An arginine lies at the heart of a helical site on ribonuclease P protein component 4 from Methanosarcinales, the target of this 74-residue minibinder. Every structure and binding outcome described here is computed rather than measured.

Target sequence: MYMSRMKKKQKNIIKDVASERIERLFKLAAEEYSSNPGRSDRYVHLARRIGMKYRIRFPSPLKRKMCRGCSSYLVPGSSSRVRLHGRYMTITCLKCGREMRIPYHLKE

Starting binder: DELRRLLRDMIAQQAEDVRRFGSEVRIPAEESRRVIREIGDPEIERLYERALAIARTDPAEAERILEEIMRRLQ

In silico complex, binder last:
């Protein structure tokens, strides 16, 4: 089904705005974490809700900063634990225990 | 329409943040301004800029203005 030119323009704007909101919320979460970790968690919760509503795929660096189980903001050594296992790493949320396995690429 | 629904969602979240954080609130306004310009309603634009301008000094009034914007957006 083809959308009209005006509806297609609106859809592009909506997705662009949603993506910019997600990026900004993660920047705010990083800035607030040391003084107000609860606010950081709220920002990540909101970013996840936005991504679900508008079907936005998170860039991999942002996925690594968000617990898929409880949506907490993940900071290695504080709210998460990172372990290296040869060709992948695991990120464990210290709030809920959820583990994420992420292949990592070694630059040649 | 989808733009008005998007803006209503953004404003609702901002109003909740104003209520939650008061004078320490941080409102990321650039995305809202873009959507407001696309909608093209100058009264909503005027209300939004007023809410931003007073959010830190009168957060209760800022929240009331944001709620008025939401009512105009349905």
């Amino acid at each position: 089904m083809y959308m009209s030119r005006m509806k297609k323009k609106q859809k592009n704007i909506i997705k662009d705005v949603a993506s910019e909101r997600i990026e900004r919320l993660f920047k705010l979460a990083a800035e607030e974490y040391s003084s107000n970790p609860g606010r950081s968690d709220r920002y990540v919760h909101l970013a996840r809700r936005i991504g679900m509503k508008y079907r936005i795929r998170f860039p991999s660096p942002l996925k690594r900063k968000m617990c898929r189980g409880c949506s907490s903001y993940l900071v290695p050594g504080s709210s998460s634990r990172v372990r290296l296992h040869g060709r992948y790493m695991t990120i464990t949320c210290l709030k809920c225990g959820r583990e994420m396995r992420i292949p990592y690429h070694l630059k040649e | 329409d989808e733009l008005r629904r998007l803006l209503r969602d953004m404003i609702a979240q901002q109003a909740e943040d104003v209520r939650r954080f008061g004078s320490e609130v941080r409102i990321p306004a650039e995305e809202s301004r873009r959507v407001i310009r696309e909608i093209g309603d100058p009264e909503i634009e005027r209300l939004y800029e007023r809410a931003l301008a007073i959010a830190r000094t009168d957060p209760a009034e800022a929240e009331r203005i944001l709620e008025e914007i939401m009512r105009r957006l349905q």

Each variant is made from, and compared with, the best design so far, called the reference. Substitutions are always in the binder.

## Variant 1: position 3

Leu3, in the binder's first helix, rests against target Gln10. Does Leu3 to Met bind better or worse? Neither; predicted binding is about the same, and Leu3 stays. Methionine also reaches target Ile13 and Ile14, with no evident benefit.

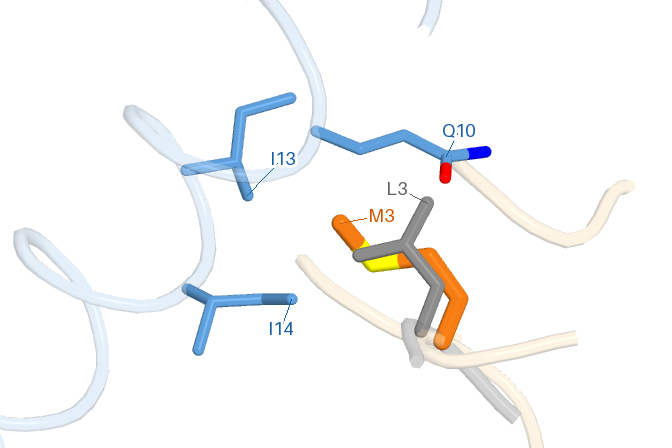
Leu3 to Met, with the old side chain gray, the new one orange, and target Gln10, Ile13 and Ile14 blue. In every panel, a dashed line is a polar contact in that particular model; only those that persist from model to model count as bonds in the text.

## Variant 2: positions 3, 21, 28, 34

Leu3 touches target Gln10, Phe21 target Arg39 and Arg42, and Pro28 target Arg24 and Leu28, while Arg34 forms salt bridges with target Asp16 and Glu20. Do Leu3 to Ser, Phe21 to Trp, Pro28 to Asp and Arg34 to Leu weaken or strengthen binding? They greatly weaken predicted binding. No reliable pose emerges; the loss of Arg34's charge is one possible cause.

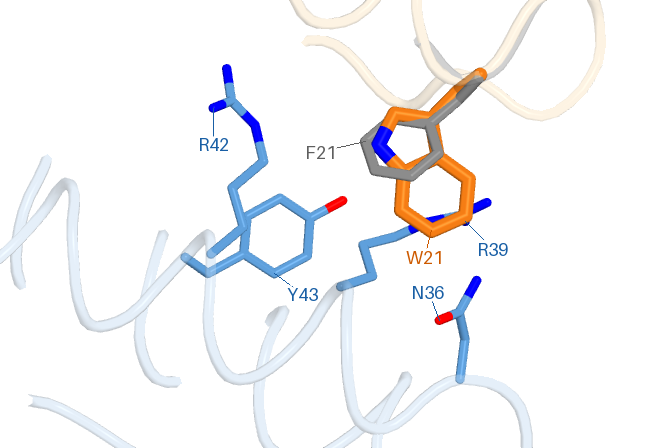
Phe21 to Trp, overlaid on the reference pose, near target Arg39, Arg42 and Tyr43.

## Variant 3: positions 1, 13, 26, 30

Asp1 and Glu30 only graze the target, Gln13 meets target Leu46, and Arg26 pairs with target Glu31 and Glu32. Are Asp1 to His, Gln13 to Leu, Arg26 to His and Glu30 to Lys favourable or unfavourable together? Unfavourable, the prediction says. The pose is uncertain, but short, mostly neutral histidine may fail to replace Arg26's salt bridges.

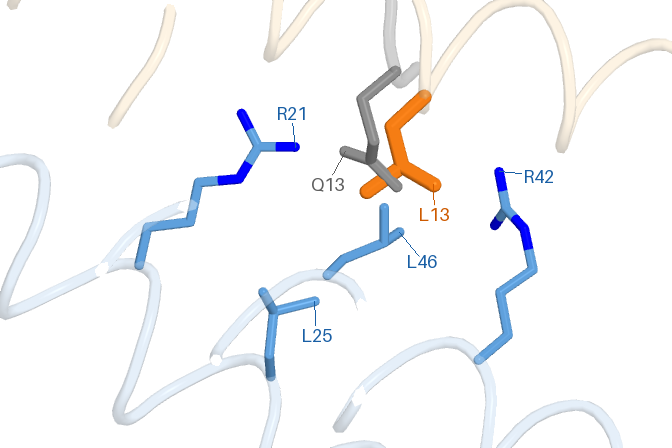
Gln13 to Leu beside target Arg21, Arg42 and Leu46.

## Variant 4: positions 1, 3, 9, 21

Asp1 brushes target Gln10, Leu3 rests on it, Asp9 pairs with target Arg21, and Phe21 lies against target Arg39 and Arg42. Would Asp1 to Glu, Leu3 to Ala, Asp9 to Glu and Phe21 to Ile help? No, modelled binding is far worse. With no dependable pose, reduced packing is only a possible explanation.

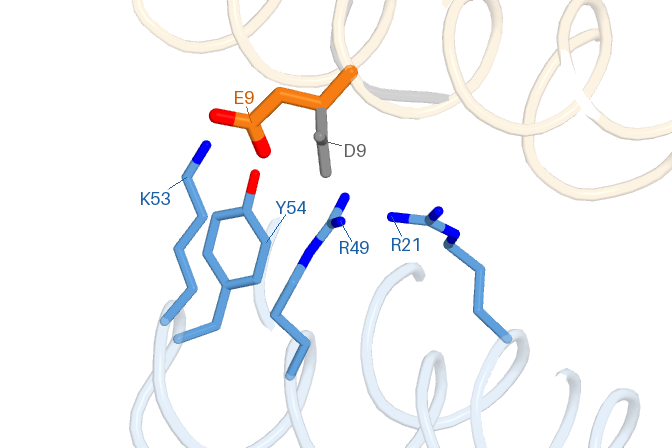
Asp9 to Glu, overlaid on the reference pose, near target Arg21, Lys53 and Tyr54.

## Variant 5: positions 1, 2, 31, 38

Asp1 grazes target Gln10, Glu2 meets target Ile14, and Glu38 target Ile13. Binder Glu31 lies among target Val17, Glu20 and Arg21 and pairs with target Arg24. Do Asp1 to Asn, Glu2 to His, Glu31 to Ser and Glu38 to Ser make a weaker or stronger partner? Weaker, by prediction. The binder cannot be placed reliably; perhaps the serines are too short to support its second helix against the target.

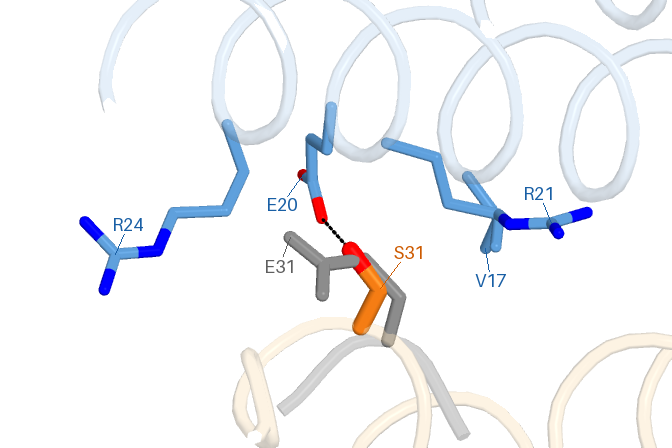
Glu31 to Ser among target Val17, Glu20, Arg21 and Arg24.

## Variant 6: position 34

Arg34, in the binder's second helix, bridges target Asp16 and Glu20. What happens with Arg34 to Ser alone? Predicted binding decreases. The pose is unresolved, but serine lacks the reach and positive charge that seem to suit this acidic patch.

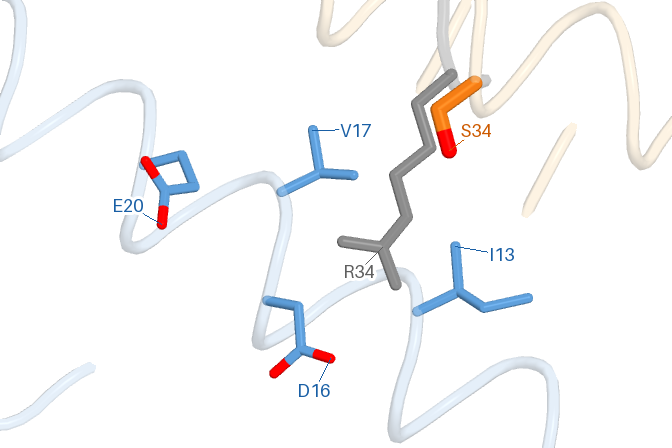
Arg34 to Ser near target Asp16, Val17 and Glu20.

## Variant 7: positions 16, 31

Glu16 pairs with target Arg42, and binder Glu31 with target Arg24, despite the like charge of nearby target Glu20. Is binding better or worse with Glu16 to Asn and Glu31 to Arg? Worse; computed binding drops, and no clear pose remains. Losing salt bridges may outweigh any relief from repulsion.

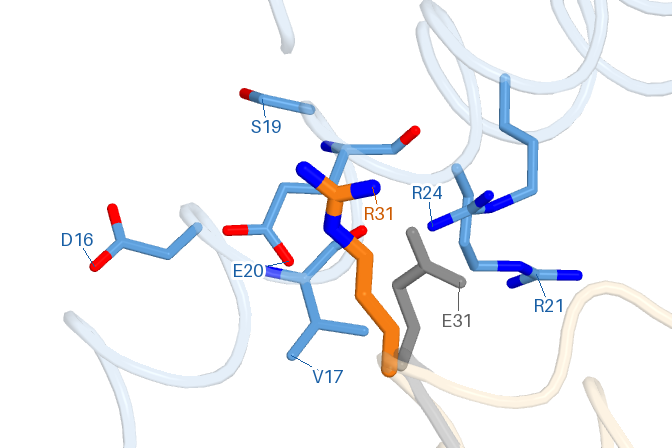
Glu31 to Arg, overlaid on the reference pose, near target Glu20, Arg21 and Arg24.

## Variant 8: positions 6, 10

In the first helix, Leu6 contacts target Ile14, Val17 and Tyr54, and Met10 target Val17 and Arg21. Do Leu6 to Phe and Met10 to Leu weaken or strengthen binding? They strengthen it in the model, and this variant becomes the reference.

Phe6 keeps the old contacts and adds target Ala18, while Leu10 retains only target Arg21. Binder Asp9 gains a hydrogen bond to target Tyr54, and target Arg21 now bonds to the binder's Pro28 backbone and Glu31. The ring probably fills the hydrophobic patch better, though neither substitution is tested alone.

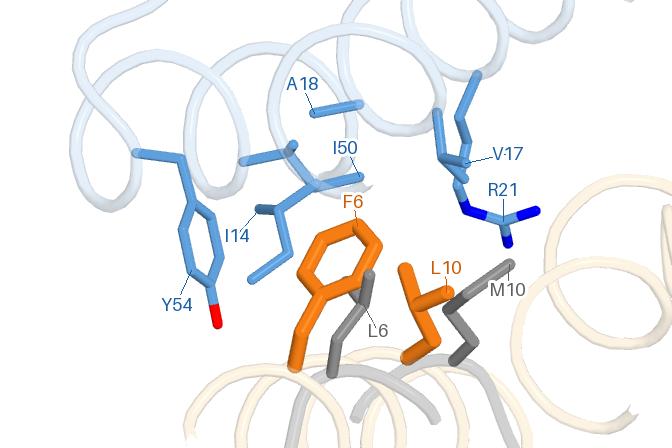
Leu6 to Phe and Met10 to Leu against target Ile14, Val17, Ala18, Arg21 and Tyr54.

## Variant 9: position 13

Gln13 now lies against target Leu46 and Ile50. Is Gln13 to Glu favourable or unfavourable? It is predicted to be unfavourable. Glutamate keeps target Leu46 but loses Ile50, perhaps because a charge at this reach sits poorly beside hydrophobic residues.

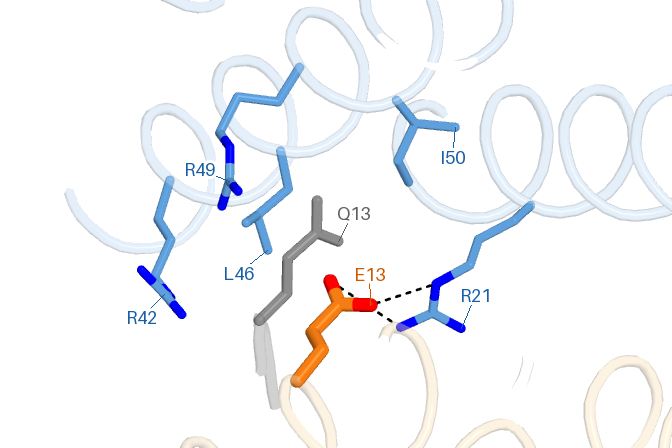
Gln13 to Glu near target Leu46, Arg49 and Ile50.

## Variant 10: positions 3, 9

Leu3 touches target Gln10 and Ile14; Asp9 pairs with target Lys53 and hydrogen-bonds to target Tyr54. Are Leu3 to Ala and Asp9 to Glu a favourable combination? No, predicted binding falls sharply, leaving no trustworthy pose, as in variant 4, which shares both. Alanine may give up packing, or the longer acid may misalign the polar contacts.

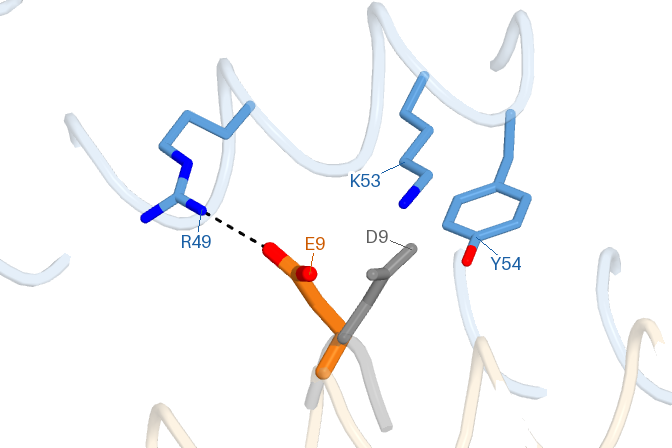
Asp9 to Glu beside target Arg49, Lys53 and Tyr54.

## Variant 11: position 13

The reference still has Gln13 against target Leu46 and Ile50. Does Gln13 to Ser give a weaker or stronger partner? Weaker, the model suggests. Serine only skims target Arg21, Arg42 and Leu46, and is probably too small to fill the space.

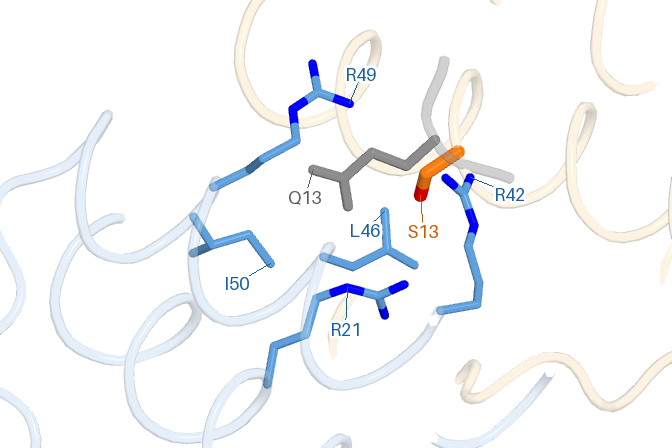
Gln13 to Ser near target Arg21, Arg42, Leu46 and Ile50.

## Variant 12: position 34

Arg34 bridges target Asp16 and Glu20 and leans on target Val17. What does Arg34 to Asn do to binding? Computed binding decreases steeply, with no settled pose. As with serine, a short neutral side chain seems a poor match for the target's acids.

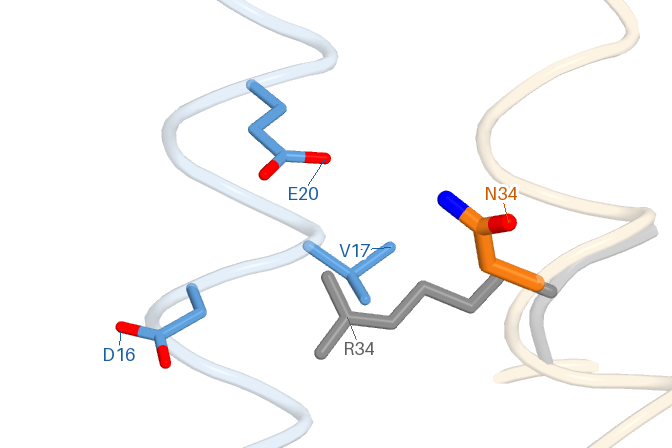
Arg34 to Asn beside target Asp16, Val17 and Glu20.

## Variant 13: position 17

Asp17, in the binder's first helix, forms a salt bridge with target Arg42. Does Asp17 to Leu bind better or worse? Far better, by prediction, and it becomes the reference.

Leucine trades the salt bridge for packing against target Tyr43 and Leu46. Elsewhere, Phe6 reaches target Ile50 and Gln13 hydrogen-bonds to target Arg21. Covering nonpolar surface is probably worth more here than the ion pair.

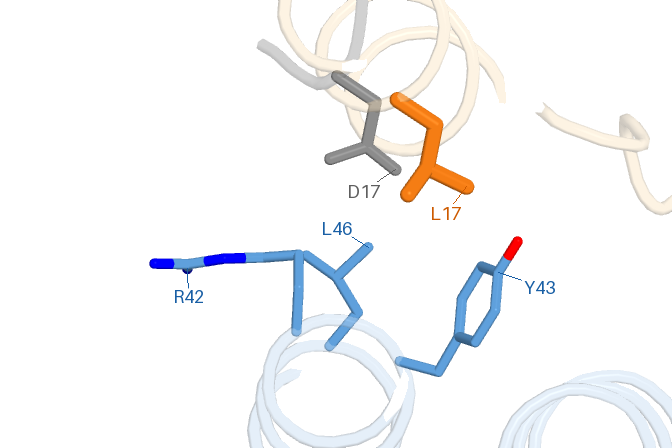
Asp17 to Leu beside target Arg42, Tyr43 and Leu46.

## Variant 14: position 10

Leu10 rests on target Arg21. Does Leu10 to Ile weaken or strengthen binding? It weakens modelled binding. Isoleucine keeps that contact, but the binder's loop loses packing on target Tyr43 and Leu28, along with Pro28's backbone bond to target Arg21. Branching closer to the backbone may shift how the binder sits.

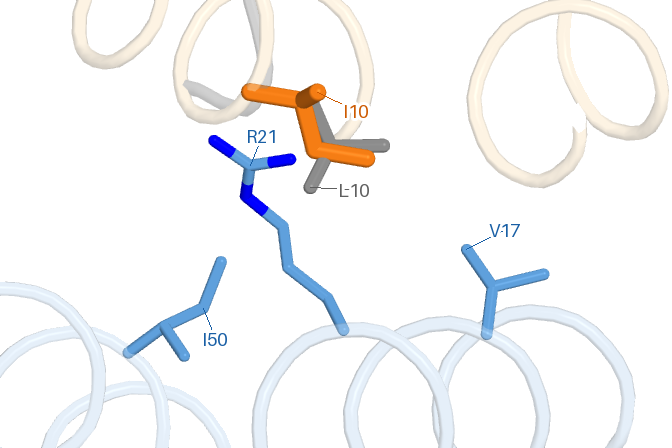
Leu10 to Ile near target Val17, Arg21 and Ile50.

## Variant 15: positions 2, 13, 14, 24

Glu2 and Gln14 scarcely reach the target. Gln13 hydrogen-bonds to target Arg21 and the backbone of target Leu46, and loop residue Glu24 pairs with target Arg39. Are Glu2 to Pro, Gln13 to Asp, Gln14 to Glu and Glu24 to Ser favourable or unfavourable? Favourable in the prediction, and all four enter the reference.

Asp13 forms a salt bridge with target Arg49, and Glu14 with target Arg21. Ser24 hydrogen-bonds to target Arg39, while Pro2 stays peripheral. The new charge pairs plausibly help, but no single substitution can take the credit.

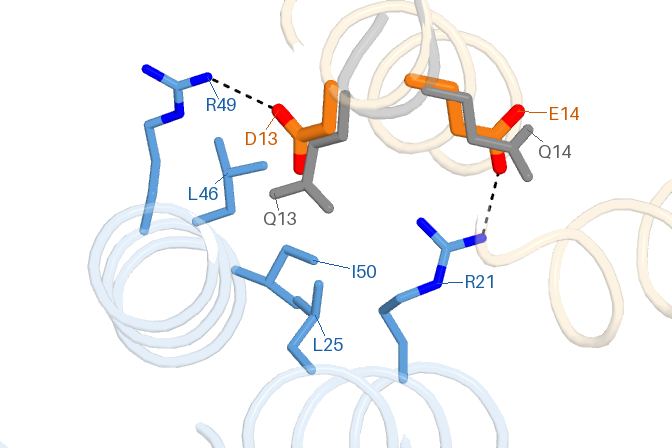
Gln13 to Asp and Gln14 to Glu near target Arg21, Leu46 and Arg49.

## Variant 16: positions 16, 31

Glu16 bridges target Arg42 and Arg49, and binder Glu31 pairs with target Arg21. Would Glu16 to Leu with Glu31 to Trp be favourable? No, it is predicted to be strongly unfavourable. Leu16 makes no lasting contact. Trp31 keeps the packing and hydrogen-bonds to target Glu20, but target Arg21 loses its salt bridges to binder positions 14 and 31. The missing charge pairs are the likely cost.

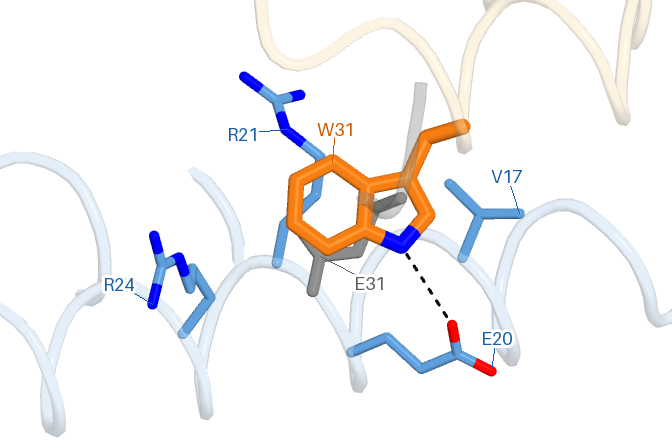
Glu31 to Trp among target Val17, Glu20, Arg21 and Arg24.

## Variant 17: positions 6, 9, 13, 28

Phe6 covers the patch around target Val17, Asp9 pairs with target Lys53, Asp13 with target Arg49, and Pro28 meets target Arg21 and Arg24. Do Phe6 to Thr, Asp9 to Ser, Asp13 to His and Pro28 to Arg make a weaker or stronger partner? Much weaker, as computed, with no credible pose. Removing a ring and two acids, and placing arginine near arginines, could each contribute.

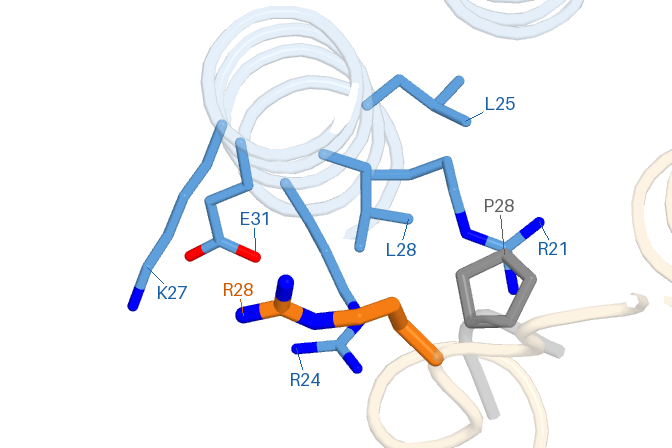
Pro28 to Arg, overlaid on the reference pose, near target Arg21, Arg24 and Leu28.

## Variant 18: positions 2, 10

Pro2 brushes target Gln10 and Ile14, and binder Leu10 lies on target Arg21. What follows from Pro2 to Asn and Leu10 to Gln? Expected binding decreases. Asn2 remains marginal. The new glutamine hydrogen-bonds to target Arg21, but binder Asp9 and Pro28 lose packing, suggesting a looser fit.

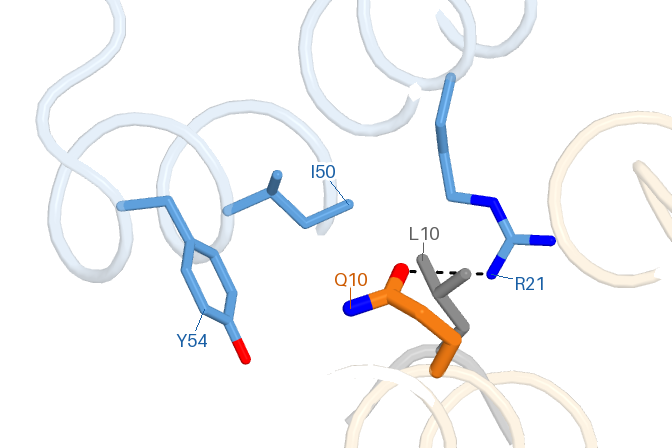
Leu10 to Gln near target Arg21, Ile50 and Tyr54.

## Variant 19: positions 10, 16

Leu10 contacts target Arg21, and Glu16 bridges target Arg42 and Arg49. Is binding better or worse with Leu10 to Glu and Glu16 to Tyr? Far worse in the prediction. The pose is uncertain; burying a charge at position 10 and removing one at 16 may both hurt.

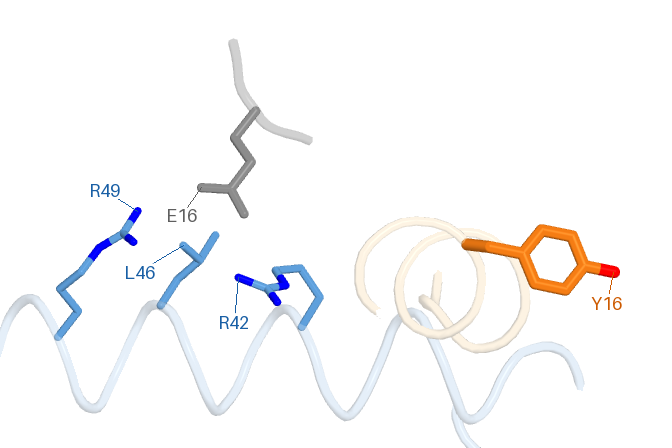
Glu16 to Tyr, overlaid on the reference pose, near target Arg42, Leu46 and Arg49.

## What the predictions favour

The best design is variant 15, which also carries the substitutions of variants 8 and 13. Its predicted binding is far better than the starting binder's, and its interface is confidently modelled.

Final binder: DPLRRFLRDLIADEAELVRRFGSSVRIPAEESRRVIREIGDPEIERLYERALAIARTDPAEAERILEEIMRRLQ

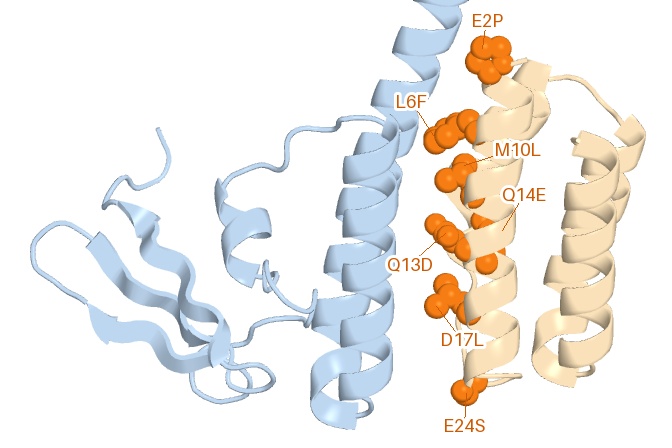
The final complex, with the target pale blue, the binder pale orange, and side chains that differ from the start as orange spheres.

The predictions favour hydrophobic side chains along the binder's first helix: Phe6 against target Ile14, Val17, Ala18 and Tyr54, Leu10 against target Arg21, and Leu17 against target Tyr43 and Leu46. Only the gain from Leu17 is shown in isolation.

Around these, they favour complementary charges. Arg34, facing target Asp16 and Glu20, has the most direct support. Evidence from combined substitutions points to binder acids facing target bases: Asp9 with Lys53, Asp13 with Arg49, and Glu16 with Arg42 and Arg49. The target's central Arg21 is held by binder Glu14, Glu31, Ser32 and the Pro28 backbone.

The predictions argue against short neutral residues at binder position 34, isoleucine at 10, and serine or the longer acid, glutamate, at 13. With less certainty, since the substitutions come in groups, they also discourage polar residues at 10, shrinking Leu3 while lengthening Asp9, and giving up the acids at 16 and 31.